Edits to a nanobody modelled against L-rhamnose mutarotase

A tryptophan on one of the target's helices, with aromatic and aliphatic side chains nearby and a glutamate-rich loop alongside, marked the site examined here. The target was L-rhamnose mutarotase from Lentisphaerota, possibly a single domain of it, and the binder was a nanobody (VHH). All structures and outcomes described here were model predictions, and none came from an experiment.

Target sequence: MIRKAFYMEIQPGRIAEYTRVHNPIPEELAAIIKRHGVHNYSIFHHPGTNAMFGYMEIESEEEFAKIGSYECCHKWWKQMTENLVCAAPGADKAKEEEMNEVFHLD

Starting nanobody: QVQLVESGGGLVQAGGSLRLSCAASGRNSSKLYIGWFRQAPGKEREIVGAIMHLWGYIYYADSVRGRVTISRDYAQNTVYLQMNSLKPEDTAVYYCAAKGDGGYFDPTDENDYDYWGQGTQVTVSS

This is the structural model for those sequences.
């Protein structure tokens, strides 16, 4: 499996609502993510900076890339712009930055 | 370190189809956000669409939505722009562009892109 990590920023005062809507995420969204080979998906909040870190393991890049074609996912990403920092006003998806792996221990 | 090479441009009749290719190479080139831009004679360069590495998120400009499709071949590290129902107004030089290491950006802002290809001419005859 391929390990992936990414960075986001939570808007001040939004972590409680973000947490609420993710526990659980919509069933259709969860099914799409699992269907395309995503495993061990967690999102972590660093309270001191409001940094947010996503971690997941994927079966393949090709299947992972299919998730972006779903309307369900686009609606969810648009909704999350209310909680997460965006690169520009009116964005349809919040800022996400892929991180590089610098260490791994089995 | 990133190089982008466009191909697939040419002359096509109105109503026809054309597929452009953007071959990417260099360090971490499989993680690049790839955008397609075009510049018609006498006009400003404009976004056509973009594909991100994370989730395969794809942005399309409203002017081409429904007529174009962006896809990526991970084995060949190549991004495609499939254009259908071509019109004379689609005549332009088409550029492939990439955002460097990580980070989200405004896909419509050409200043957010770090690497650019040389461009490929598309001409749609009436």
């Amino acid at each position: 499996m391929i390990r992936k990590a990414f960075y986001m920023e939570i808007q001040p005062g939004r972590i409680a609502e973000y947490t609420r809507v993710h526990n659980p995420i919509p069933e259709e969204l969860a099914a799409i993510i699992k269907r395309h080979g995503v495993h061990n998906y967690s999102i972590f909040h660093h309270p001191g900076t409001n940094a947010m870190f996503g971690y997941m393991e994927i079966e393949s890049e090709e299947e992972f890339a299919k998730i972006g074609s779903y309307e369900c996912c686009h609606k969810w990403w648009k909704q999350m712009t209310e909680n997460l920092v965006c690169a520009a006003p009116g964005a349809d998806k919040a800022k996400e930055e892929e991180m590089n792996e610098v260490f791994h221990l089995d | 370190q990133v190089q982008l090479v466009e191909s697939g441009g040419g002359l096509v009749q109105a109503g026809g189809s054309l597929r452009l290719s953007c071959a990417a190479s260099g360090r971490n080139s499989s993680k690049l956000y790839i955008g397609w831009f075009r510049q018609a004679p006498g006009k400003e360069r404009e976004i056509v669409g973009a594909i991100m590495h994370l989730w395969g998120y794809i942005y399309y400009a409203d002017s081409v939505r429904g007529r174009v499709t962006i896809s990526r071949d991970y084995a060949q590290n190549t991004v495609y722009l499939q254009m259908n129902s071509l019109k004379p107004e689609d005549t332009a030089v088409y550029y492939c562009a990439a955002k460097g290491d990580g980070g989200y950006f405004d896909p419509t802002d050409e200043n957010d892109y770090d690497y650019w290809g040389q461009g490929t001419q598309v001409t749609v005859s009436s």

Residues were numbered sequentially along each chain, without an antibody numbering scheme. Every edit was made in the binder, and each mutant was built on and compared with the current lead, initially the starting design.

The first mutant carried G56->P in CDR2, where the glycine had only grazed target F64, A65 and G68. Predicted binding fell sharply. The mutant could not be placed on the target with confidence, so no new contacts could be assigned. Glycine takes little room and permits unusual backbone angles, and proline may have crowded the target or distorted the loop.

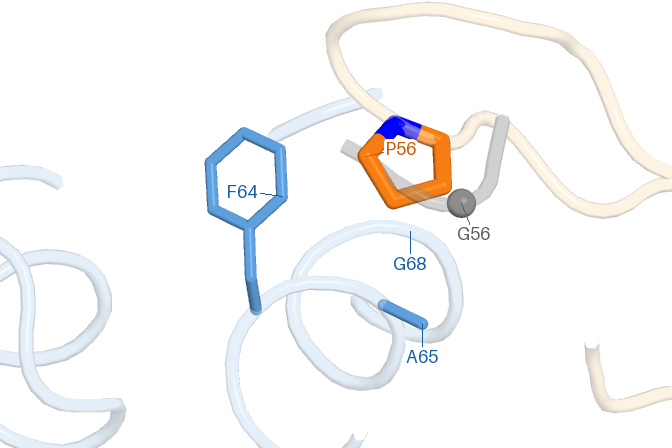
G56->P near target F64, A65 and G68, with the old side chain in gray, the new one in orange and target residues in blue. Throughout, dashed lines are the polar contacts of just the one model drawn; a bond that most other predictions lack is treated as absent in the text.

L54->V altered a CDR2 leucine that rested against target F6, F64, E96 and E98. Compared with the current lead, it produced far looser predicted binding. No reliable pose emerged. Valine is shorter and branches closer to the backbone, so it may have failed to reach the two phenylalanines.

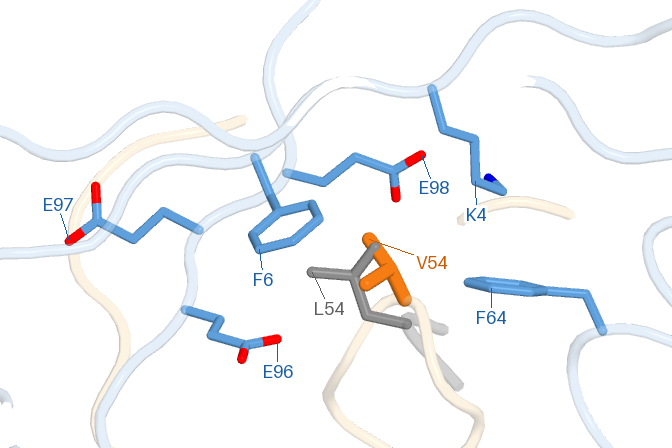
L54->V with target F6, F64, E96 and E98.

Y104->F removed the hydroxyl from a CDR3 tyrosine lying against target A87 and K95. The edit was judged neutral for predicted binding and was not kept. The phenylalanine contacted target Y7, K95, E96 and E97, and binder G103 gained a backbone hydrogen bond to target E97. The hydroxyl appeared dispensable, with one set of contacts traded for another of similar worth.

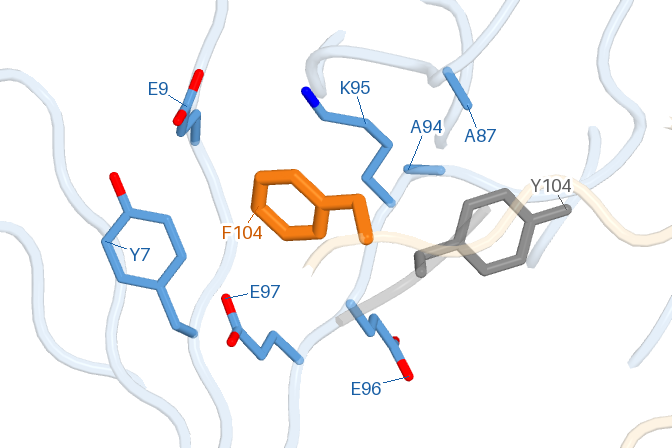
Y104->F with target Y7, A87, K95, E96 and E97.

L54->F placed an aromatic ring where the leucine had met target F6, F64, E96 and E98. This mutant roughly matched the current lead in modelled binding, and leucine stayed. The ring touched the same residues except E96. Elsewhere, binder H53 lost its hydrogen bond to target E98, binder W55 its contact with target F6, and binder Y74 its contact with target E61. Together with the valine result, this suggested a need for hydrophobic reach, with extra bulk accommodated but unrewarded.

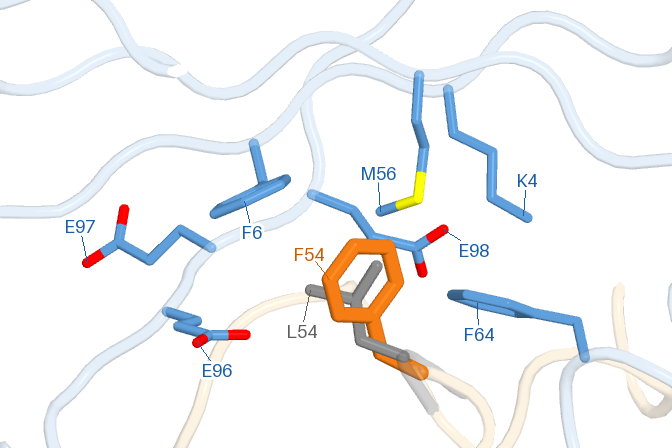
L54->F with target F6, F64, E96 and E98.

I58->L changed a CDR2 isoleucine that had only brushed target H74. Its predicted affinity came out ahead, and the mutant became the current lead. The leucine settled against target S69. Moving the branch point one carbon outward probably let a side chain of the same size fit this edge of the site more closely.

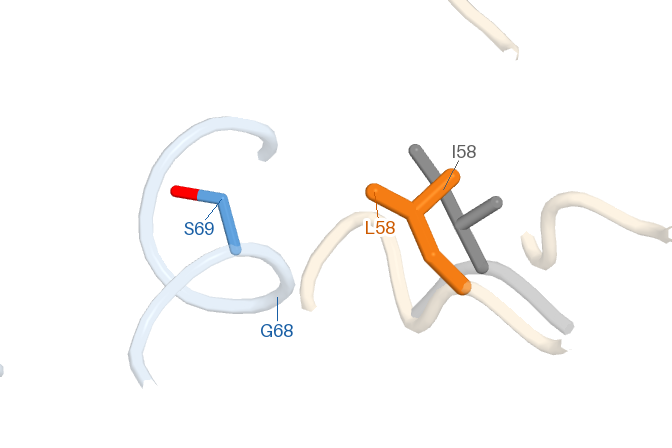
I58->L beside target G68 and S69.

L58->G then removed the side chain that lay against target S69. The computed comparison with the current lead was unfavorable, so leucine was retained. The glycine made only marginal contact with target H74, and newly gained packing of binder H53 on target E98 did not compensate. Neither isoleucine nor glycine had packed against S69, which supported a role for that contact, although glycine may also have loosened the backbone.

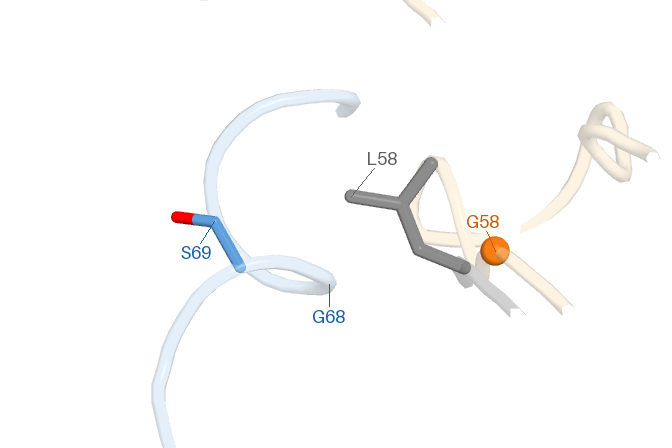
L58->G beside target G68 and S69.

Y59->R replaced a CDR2 tyrosine that had scarcely reached target D92. Predicted binding went down, and the edit was dropped. The arginine did form a salt bridge with D92, so the contacts did not explain the loss. An exposed ion pair can be worth little in water, and the tyrosine may have helped support the binder's own structure.

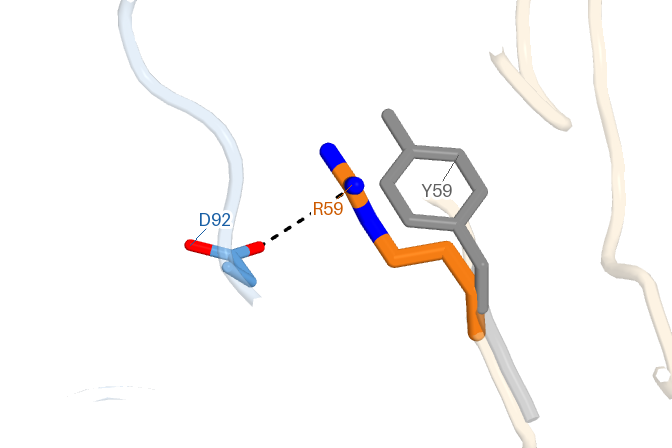
Y59->R with target D92.

Y104->D/P107->Y/T108->R changed CDR3 in three places. In the current lead, Y104 only skimmed target E96, while P107 and T108 had no persistent target contact. The combination gave tighter predicted binding and was carried forward whole. Binder D104 formed a salt bridge with target K95, though it also sat near the like charge of target E97. Binder Y107 lightly touched target D92 and K93, and binder R108 hydrogen-bonded to the backbone of target P89 and G90. These polar partners plausibly suited a loop offering charges and exposed carbonyls, but the gain could not be assigned to any one edit.

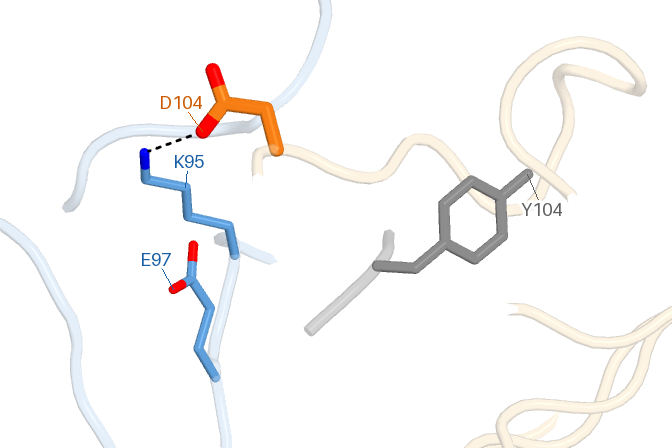
Y104->D with target K95 and E97, the old binder laid onto the new pose.

R108->Y exchanged the arginine that bonded to the backbone of target P89 and G90. The edit was judged a loss for predicted binding, and arginine remained. The tyrosine, like the original threonine, found no lasting contact. Arginine's length and multiple hydrogen-bond donors therefore seemed useful here, although this did not show how much the other CDR3 edits had contributed.

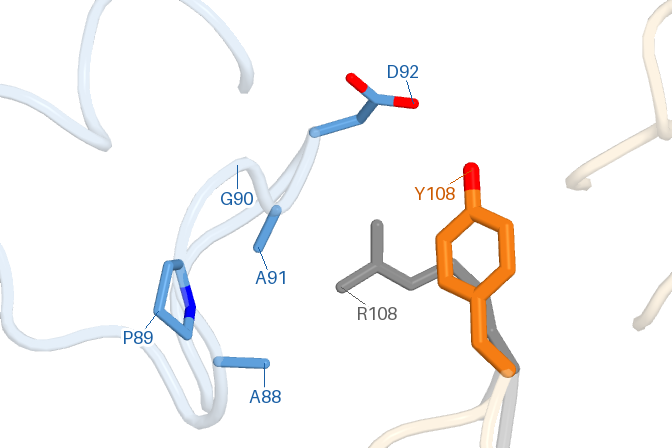
R108->Y beside the target loop from A88 to D92.

Y33->N shortened a CDR1 residue that had hydrogen-bonded to the backbone of target E96. The mutant outperformed the current lead in modelled binding and replaced it. The asparagine had no stable contact with the target. In the binder's framework, Y74 gained a backbone hydrogen bond to target E62 and lost its contact with target A65, while D73 came close to the like charge of target E62. These mixed changes did not clearly account for the gain, though removing the ring may have let the binder sit slightly differently.

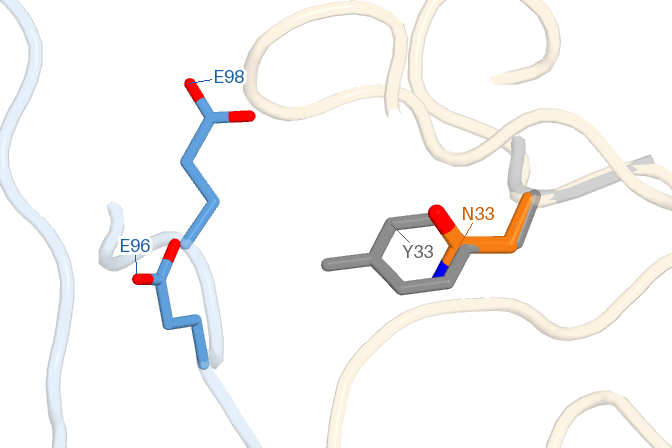
Y33->N near target E96 and E98.

D101->Y altered a CDR3 aspartate with no regular partner on the target. Predicted affinity came out about even, and the current lead was unchanged. The tyrosine lay against target N100 and hydrogen-bonded to it. That contact, probably peripheral and exposed to water, evidently added little.

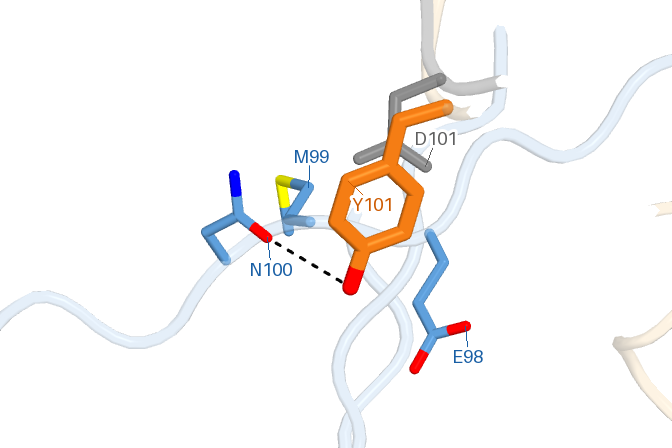
D101->Y with target E98, M99 and N100.

Y57->V replaced a CDR2 ring that lay against target H74, W77 and K93. The mutant was computed to bind less well than the current lead and was set aside. Valine still touched W77 and K93 but lost H74, and binder R108 lost its hydrogen bond to the backbone of target G90. A broad ring was probably needed to span all three target side chains.

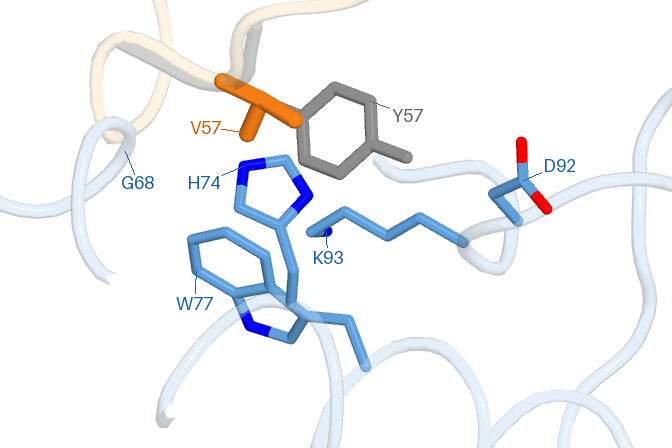
Y57->V with target H74, W77 and K93.

W55->Y changed the most extensively engaged residue of CDR2. The tryptophan contacted target F6, Y41, M56, F64, I67 and W77, hydrogen-bonded to target E96, and made a backbone-to-backbone hydrogen bond with target G68. Predicted binding declined, so tryptophan was kept. Tyrosine preserved the G68 bond and the contacts with M56, F64, I67 and W77, and it hydrogen-bonded to Y41, but it lost F6 and E96. The larger indole apparently filled this hydrophobic pocket better while presenting its NH to the glutamate.

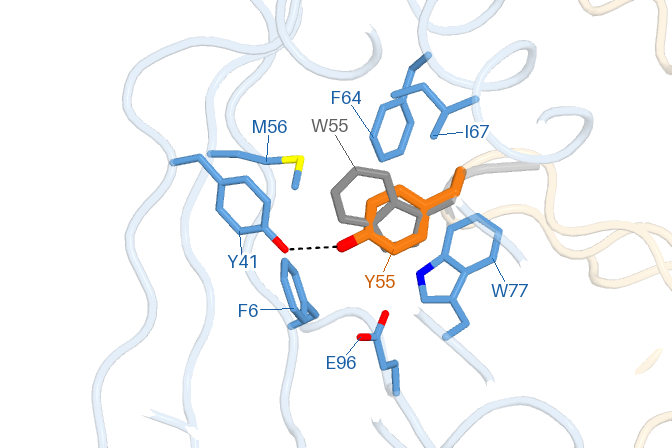
W55->Y among target F6, Y41, M56, F64, I67, W77 and E96.

W55->E/G56->N/Y57->S replaced the tryptophan in that pocket, the glycine skirting target F64, A65 and G68, and the tyrosine against target H74, W77 and K93. The mutant gave far weaker predicted binding than the current lead and was discarded. Its position on the target could not be modelled confidently. Losing both rings and putting a charge at a hydrophobic pocket were plausible causes, as was losing the glycine, but their effects could not be separated.

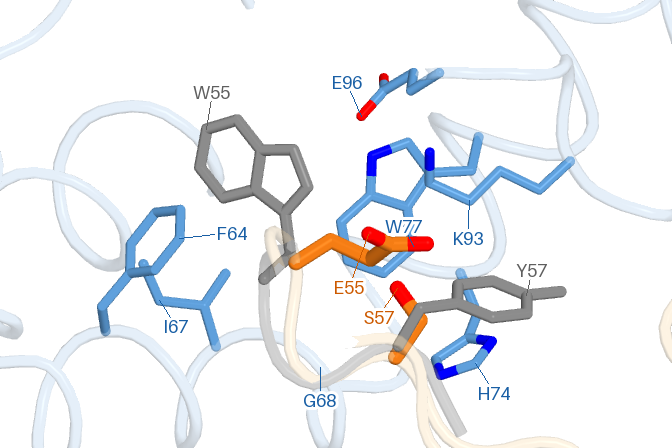
W55->E/Y57->S with target F64, I67, H74, W77 and K93, the mutant laid onto the earlier design's pose.

I34->V trimmed a CDR1 residue that made no sustained contact with the target. The edit was judged neutral for predicted binding and was not adopted. Valine likewise stayed clear of the target, as might be expected of a conservative change away from the interface.

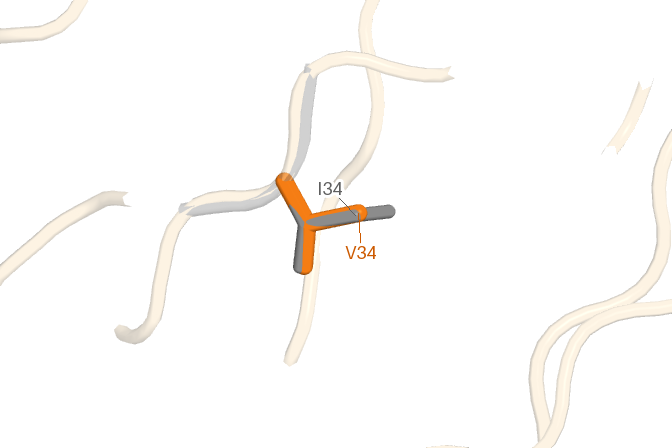
I34->V, with no target residue close enough to be drawn.

G56->E added an acidic side chain where glycine passed lightly over target F64, A65 and G68. The mutant fell far short of the current lead in modelled binding, and glycine stayed. The glutamate pressed against target A65, while binder H53 lost its hydrogen bond to target K4 and binder L58 its contact with target S69. Binder D73 also moved away from target E62, without rescuing the result. Since proline had fared very poorly too, the likely explanation was a lack of room against the target helix or a need for glycine's backbone freedom.

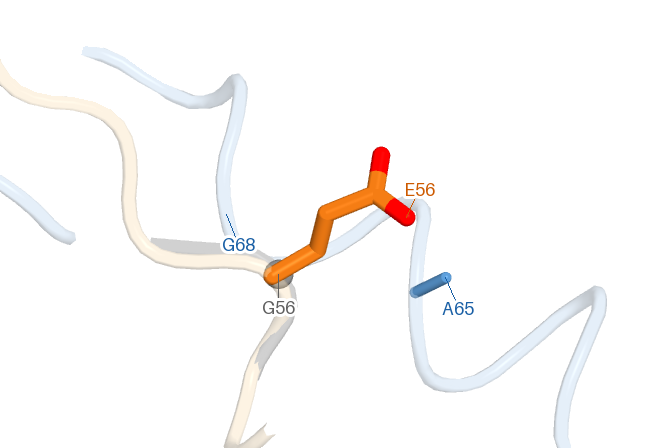
G56->E beside target A65 and G68.

The best design overall carried Y33->N/I58->L/Y104->D/P107->Y/T108->R. It was predicted to bind far better than the starting nanobody, and its interface was modelled with confidence.

Final nanobody: QVQLVESGGGLVQAGGSLRLSCAASGRNSSKLNIGWFRQAPGKEREIVGAIMHLWGYLYYADSVRGRVTISRDYAQNTVYLQMNSLKPEDTAVYYCAAKGDGGDFDYRDENDYDYWGQGTQVTVSS

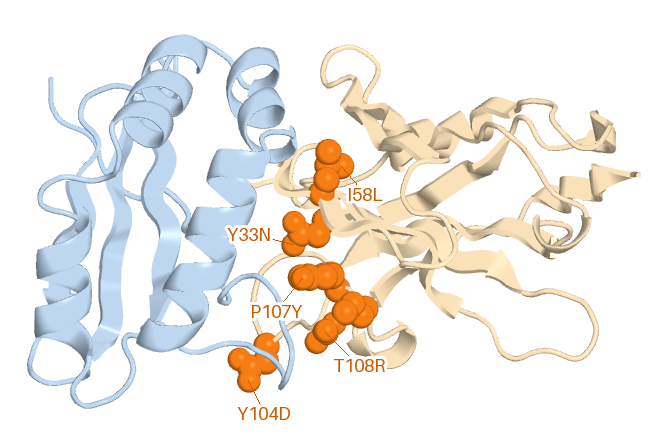
The whole final complex, with the target in pale blue, the binder in pale orange and side chains differing from the start as orange spheres.

The predictions favored an interface built around CDR2. Tryptophan at binder position 55 filled the pocket formed by target F6, Y41, M56, F64, I67 and W77 and bonded to target E96. It was flanked by a hydrophobe with enough reach at 54, leucine or phenylalanine, and by glycine at 56. Tyrosine at 57 spanned target H74, W77 and K93, and leucine at 58 met target S69. Binder H53, bonded to target K4 and E98, and binder Y74, against target E61 and E62, also took part but were never varied.

Around this core, the predictions favored arginine at binder position 108 for the backbone of target P89 and G90, and asparagine over tyrosine at 33. Aspartate at 104, paired with target K95, and tyrosine at 107 were supported only as part of a combined change. The changes to avoid were smaller side chains at 55 and 57, valine at 54, glycine at 58, tyrosine at 108 and, on the evidence of those tried, any replacement of binder G56. A new polar contact alone did not ensure better predicted binding, as arginine at 59 and tyrosine at 101 showed.